# Fitting a minibinder to a peptidoglycan binding-like domain

How does a small protein settle on a surface where acidic and basic side chains lie among aromatic rings and prolines? It must accommodate charges and polar groups while covering greasy patches without crowding them. That is the problem posed by this peptidoglycan binding-like domain-containing protein from Hyphomicrobiales. All structures and outcomes here are computed predictions, not laboratory measurements.

Target sequence: MAYTMQTDLTGMHQVYNVSFPVGPRMPNARDDVLLVQTLLKLANFVRFTPALGPVERSAEIAVDGYFGPQTKRMIVAFEDDQKLHRRFFVADGIVEPSPKDGYTRSGVLYKIILMNRSALDASGWRHEHLPFHETTHPILRQSLQKGAVKPPPSPHF

Starting binder, 66 residues with two helices facing the target: SKMTLEQTLEYHRERFRQAVRNILPRIRELPPGASDKYLARLIADLRYQIREYRRNVAATIKEFRQ

Structure prediction before any mutation:
Amino acid sequence: MAYTMQTDLTGMHQVYNVSFPVGPRMPNARDDVLLVQTLLKLANFVRFTPALGPVERSAEIAVDGYFGPQTKRMIVAFEDDQKLHRRFFVADGIVEPSPKDGYTRSGVLYKIILMNRSALDASGWRHEHLPFHETTHPILRQSLQKGAVKPPPSPHF
Amino acid sequence: SKMTLEQTLEYHRERFRQAVRNILPRIRELPPGASDKYLARLIADLRYQIREYRRNVAATIKEFRQ
């Protein structure tokens, strides 16, 4: 079940995590897939190809809880996007659950943590309100509520 | 994908602008009596964004000189 972690990572106190891996031949639990799709949508990056340049935006992702070709493409595009930030990680198209401290033994951040960071950077208040916002997919919203802390209200978001 | 120096710098500039557009209004519009801890978090995030932007620009220039 996708869930909310309270953590002490730079700029993030509340991080959303998967319980099982998302990716090719992974369990792809529906709420875990909804979380990955939602974070990718909020991160709002662009998929590039060498021949055509920008061809697809992550904000266009369908948030339906089913792992398919679009979700696979956007996970890979996210990995490519994060290389622009000089972040080291395993580029295998799989989003694994993160431990509470967010780092592998080799000192790199888990992809789900990087997805949270990117979503917060691009969509701040919307990321903070995922467990509480009426537009969050109802299955995901319910999964994230345990342990979630509500931020102060804002009339503009 | 192989981006030019100018494209890579513009990418980082736009990501920085986006992050600031999300942070500054939340600071300005925080209701009276809101948690000092939450405000301090927003200020810390803004400082993080400036630091990351400077780091990414410097690293980009260094990589293209090689």

Each round modifies the best design so far and is compared with it. Residues belong to the binder unless identified as the target's.

## 1. What happens when Tyr38 is changed to Leu?

The design ranks far worse, with no reliable placement on the target. In helix 2, Tyr38 hydrogen-bonds to target Glu128 and lies against target Pro151 and Pro152. Leucine offers neither hydroxyl nor flat ring, which may explain the drop.

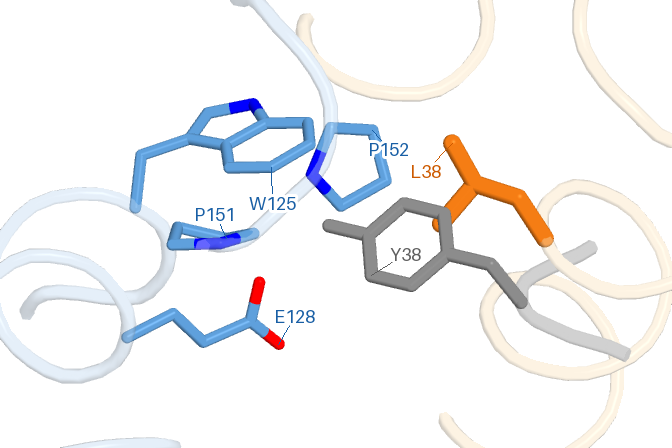
Tyr38 to Leu near target Glu128, Pro151 and Pro152, with the old side chain gray, the new one orange and target residues blue. Here and below, any dashes link polar atoms that lie close in one sampled model; the text counts only contacts that most of the models share.

## 2. How does Arg41 to Tyr fare?

It scores above the start and is kept. The helix 2 arginine rests only on target His13. Tyrosine also covers target Asp8 and Met12 and hydrogen-bonds to the target's Thr7 backbone, suggesting that a broad ring suits this loop.

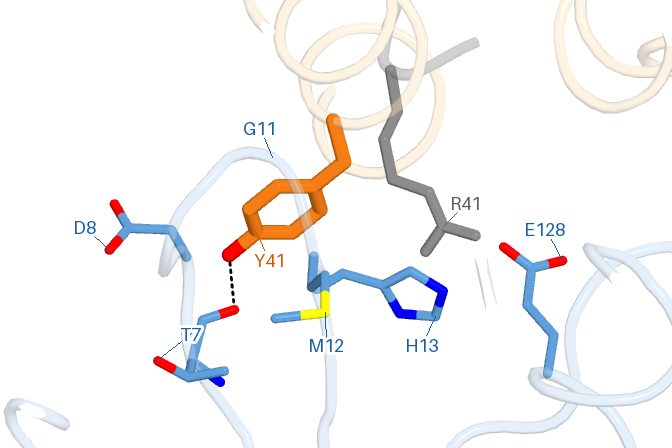
Arg41 to Tyr beside target Thr7, Asp8, Met12 and His13.

## 3. What does Asn56 to Phe do?

The variant is predicted to bind far more weakly. Asn56, in helix 2, only grazes the target. Phenylalanine reaches target His85, but Tyr11 loses its hold on that histidine and Met3 leaves target Leu84. The ring may displace useful neighbors.

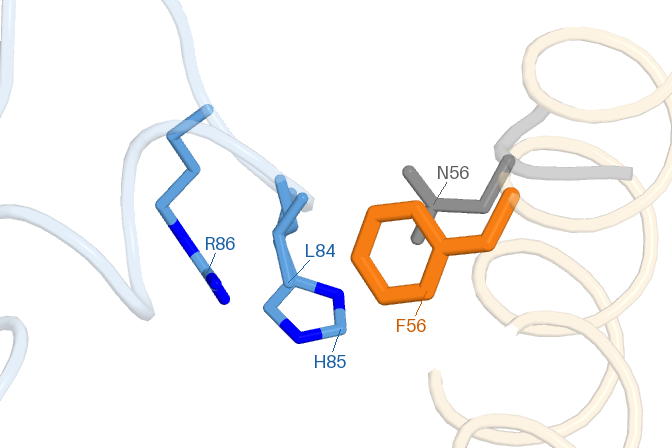
Asn56 to Phe near target Leu84, His85 and Arg86.

## 4. What follows from Ser1 to Lys with Asp45 to Glu?

The pair ranks far worse, and its position on the target is uncertain. Ser1 normally makes a backbone hydrogen bond with target Pro50, while Asp45 in helix 2 forms a salt bridge with target Arg117. Glutamate's extra length might disturb that pairing, but either substitution could be responsible.

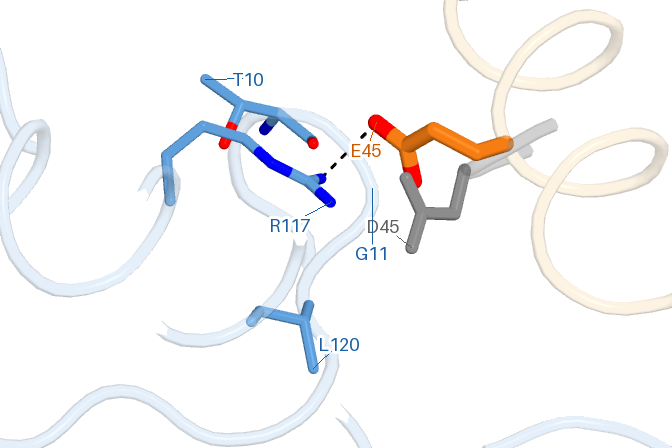
Asp45 to Glu near target Gly11 and Arg117.

## 5. How does Ala19 to Leu compare?

It is far inferior by the score. Both side chains meet target Asp121 from helix 1, but with leucine, Gln18 and Asn22 lose contacts with target Ala122. The extra bulk probably pushes this close-fitting stretch away.

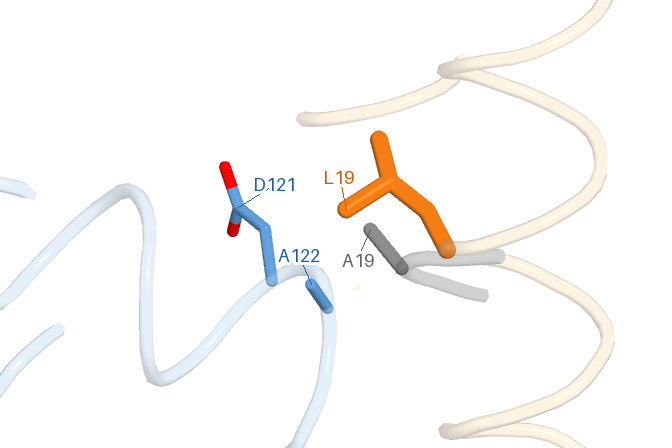
Ala19 to Leu beside target Asp121 and Ala122.

## 6. What comes of Gln49 to Arg?

The design scores far below the best so far. Glutamine hydrogen-bonds to target Asp121 from helix 2. Arginine makes a salt bridge there but also brings positive charge close to target Arg117, and repulsion may outweigh the gain.

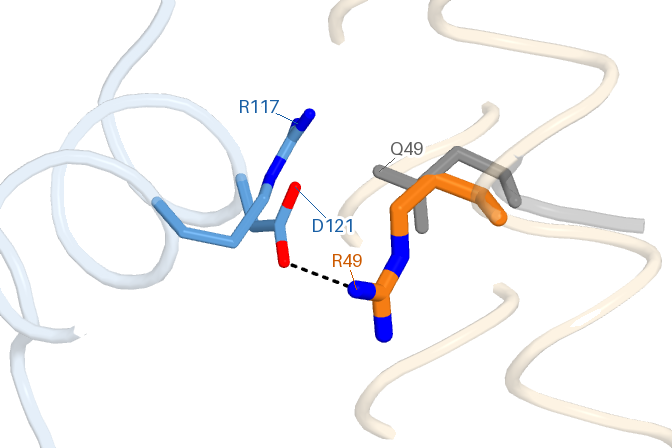
Gln49 to Arg near target Arg117 and Asp121.

## 7. And Gln18 to Arg?

Predicted binding is much weaker. Either residue rests on target Ala122 from helix 1, yet distant hydrogen bonds disappear, from His12 to target Leu84 and from Glu29 to target His156. The local contacts do not explain why.

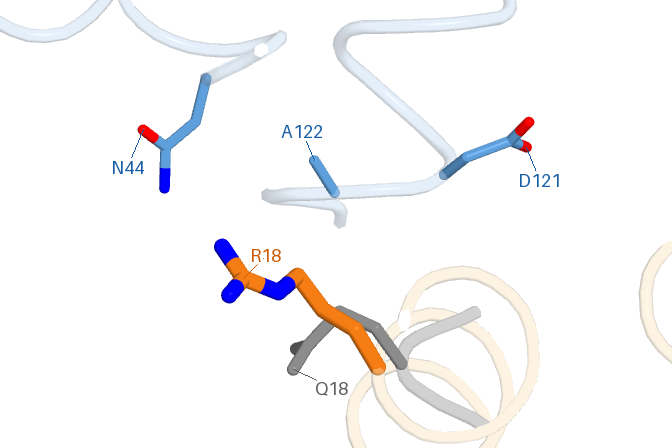
Gln18 to Arg near target Asn44, Asp121 and Ala122.

## 8. What about Thr8 to Val, Asn22 to Val, Arg26 to Val and Tyr48 to Asp?

Together they rank far worse, leaving no dependable model of the complex. Thr8 has little contact to lose. However, valines cannot reproduce Asn22's hydrogen bonds to the target backbone or Arg26's salt bridge with target Glu128, and aspartate lacks Tyr48's ring against target Thr10 and Arg117. No single cause is isolated.

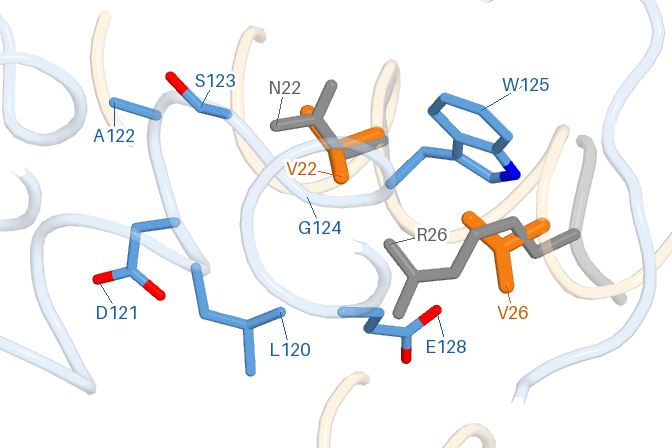
Asn22 to Val and Arg26 to Val near target Asp121, Ala122 and Glu128, with the variant laid onto the earlier design's pose.

## 9. How do Ser1 to His and Tyr38 to His perform?

The pair is inferior by the score. His1 loses the backbone bond with target Pro50. His38 still hydrogen-bonds to target Glu128 but no longer covers target His13 or Pro151, so a smaller polar ring may be only a partial replacement.

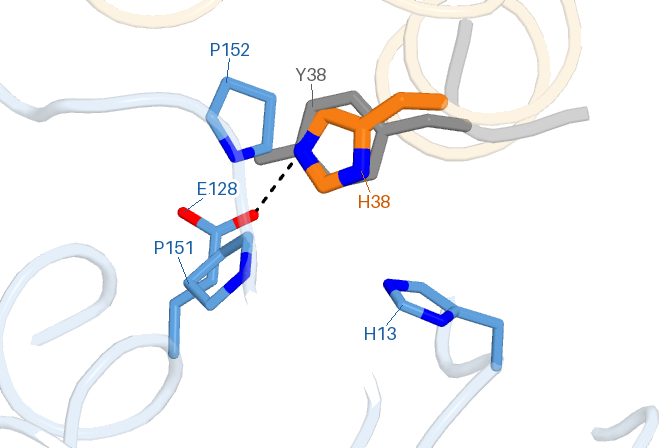
Tyr38 to His near target His13, Glu128, Pro151 and Pro152.

## 10. What results from Arg15 to Tyr with Tyr41 to Phe?

This design is predicted to bind more tightly, and both substitutions carry forward. In helix 1, Tyr15 trades backbone bonds with target Ala43 and Asn44 for packing on target His85 and a hydrogen bond to target Asp121. Phe41 lies over target Gly11, Met12 and His13 without the Thr7 bond. The hydroxyl seems dispensable, though neither substitution can claim the gain alone.

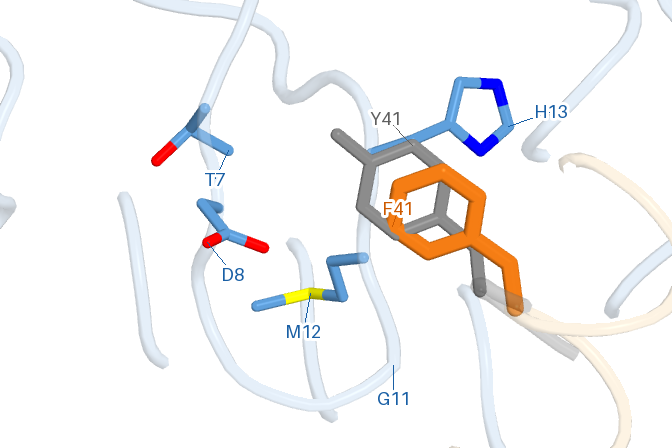
Tyr41 to Phe beside target Gly11, Met12 and His13.

## 11. Where do Ala34 to Leu and Phe41 to Ile lead?

They score far below the best design so far. Leu34, in the connecting loop, reaches target Pro152, but Ile41 only skims the loop that phenylalanine covers, and the binder shifts. Losing the flat ring is one plausible cause.

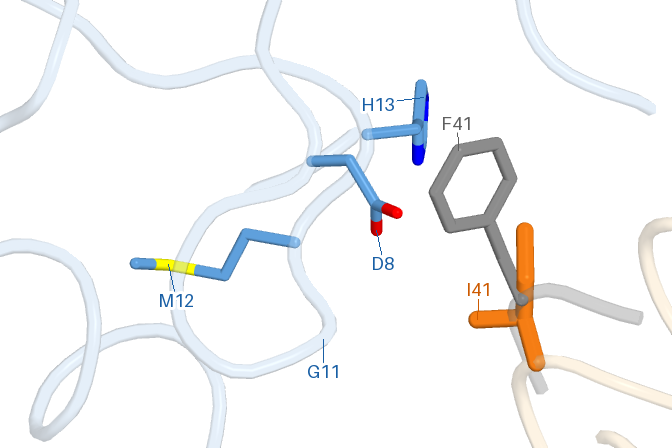
Phe41 to Ile near target Gly11, Met12 and His13.

## 12. What about Tyr15 to Arg, Pro25 to Glu, Glu29 to Tyr and Arg55 to Leu?

The combination ranks better and is adopted whole. The restored Arg15 hydrogen-bonds to target Ala43 and Ser118. Further along helix 1, Glu25 bonds to target Trp125 and His156, where proline makes no steady contact, and Tyr29 lies against target Trp125 and Pro155.

In helix 2, Leu55 rests on target Arg86 and removes a positive charge near target Arg87. Glu52 pairs with target Arg86 as Thr60 and Glu63 let go. Wider coverage and less repulsion may both contribute.

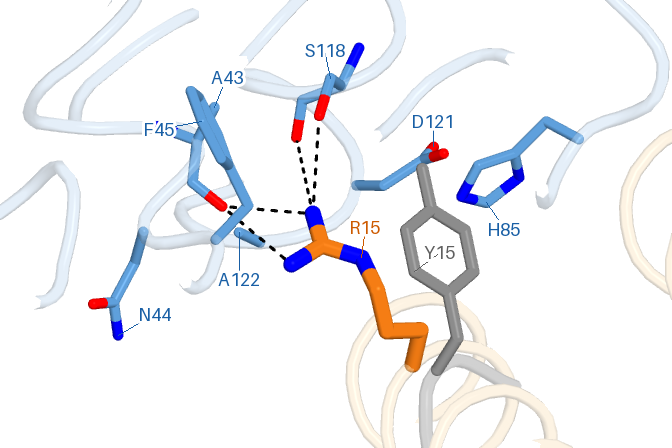
Tyr15 to Arg near target Ala43, His85, Ser118 and Asp121.

## 13. What is the effect of Pro31 to Ala with Tyr38 to Glu?

The variant scores below the best design so far. Ala31 retains little of the loop proline's contact with target Pro152, and Glu38 finds no steady partner. Besides lacking a ring, glutamate may be repelled by target Glu128.

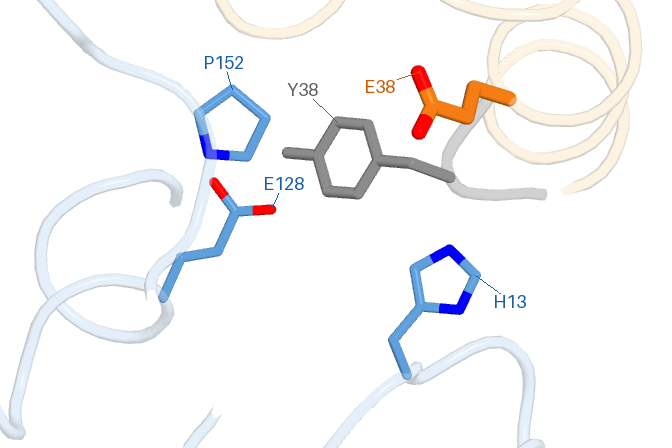
Tyr38 to Glu near target His13, Glu128 and Pro152.

## 14. How do Gln7 to Glu, Tyr48 to Phe, Gln49 to His and Leu55 to Arg compare?

The set ranks worse. Position 7 stays clear of the target. Phe48 keeps its packing but cannot hydrogen-bond to target Arg87, while His49 bonds to target Arg117 and Asp121. Arg55 regains its bond to the target's His85 backbone, but Glu25 loses its bond to target Trp125. These mixed changes single out no cause.

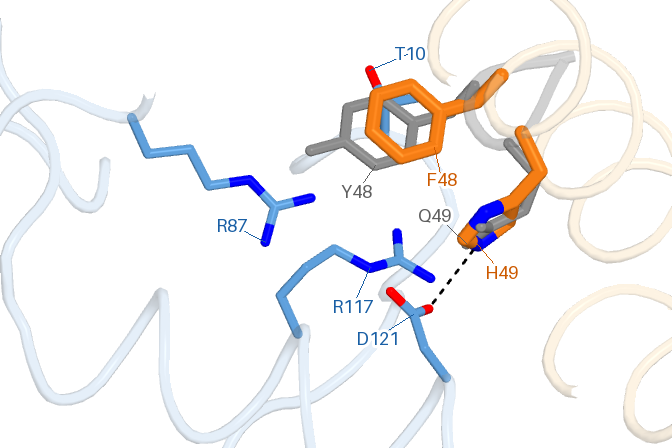
Tyr48 to Phe and Gln49 to His near target Arg87, Arg117 and Asp121.

## 15. What follows Tyr11 to Asn, Gln18 to Tyr, Arg26 to Leu and Phe41 to Thr?

Predicted binding weakens sharply. Tyr18 still meets target Ala122, but Asn11 forfeits tyrosine's hydrogen bonds to target Asp81 and His85. Leu26 cannot pair with target Glu128, and Thr41 leaves the target's Met12 and His13 uncovered. The losses probably add up.

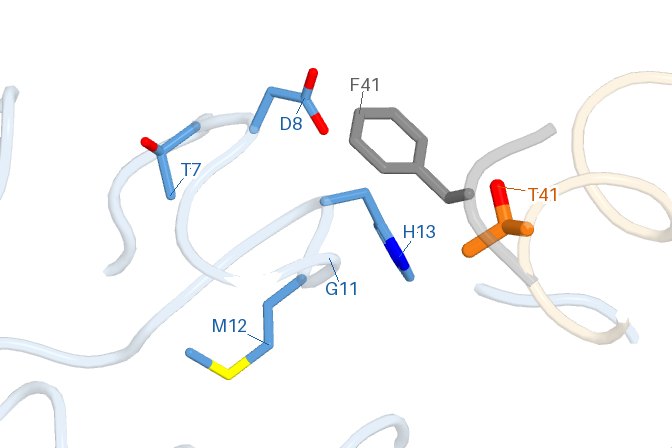
Phe41 to Thr near target Gly11, Met12 and His13.

## 16. How do Ala19 to Gln and Glu52 to Gln fare?

They are far inferior by the score, and the binder cannot be placed reliably. Gln19 may crowd target Asp121, as leucine appears to, while neutral Gln52 cannot keep the salt bridge with target Arg86. Either could account for the result.

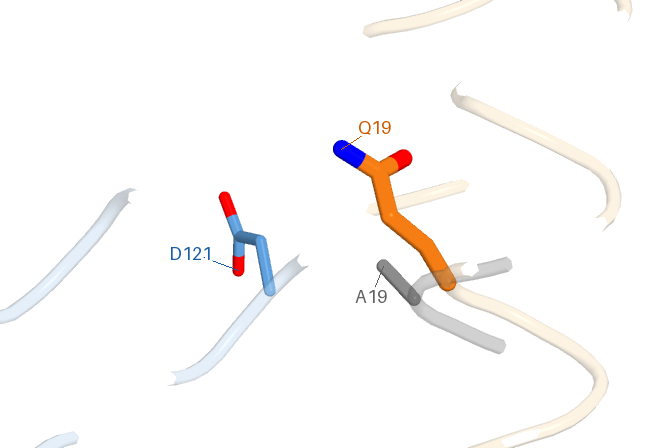
Ala19 to Gln beside target Asp121.

## What does this target want from a binder?

The best design overall comes from round 12 and ranks far better than the start, with a confidently predicted interface. Its net substitutions are Pro25 to Glu, Glu29 to Tyr, Arg41 to Phe and Arg55 to Leu.

Final sequence: SKMTLEQTLEYHRERFRQAVRNILERIRYLPPGASDKYLAFLIADLRYQIREYRLNVAATIKEFRQ

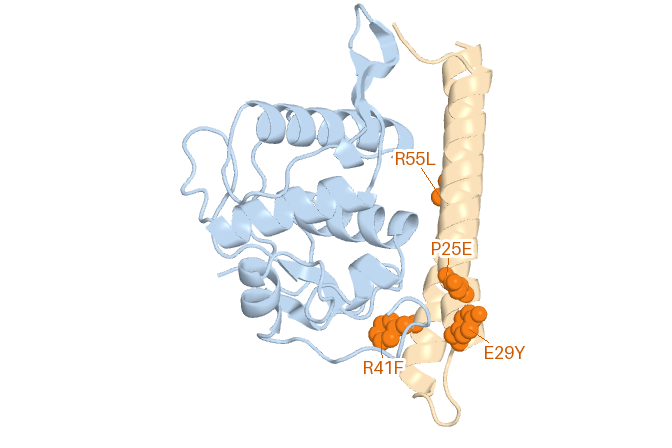
The final complex, with the target pale blue, the binder pale orange and side chains that differ from the start as orange spheres.

The predictions favor two aromatic anchors: tyrosine at 38, between target Glu128 and Pro152, and phenylalanine or tyrosine at 41, over target Met12 and His13. They also favor a small residue at 19 and neutral glutamine at 49, both facing target Asp121.

With less certainty, because these positions change only in groups, they favor Tyr11 and Tyr48 for combined packing and hydrogen bonding, Asn22 for backbone bonds, and Arg26, Asp45 and Glu52 opposite complementary charges. The same caution applies to Glu25 and Tyr29 around target Trp125, and to Leu55 against target Arg86.

The predictions argue against bulk at 19 or 56, arginine at 18 or 49, and giving up the ring at 38 or 41.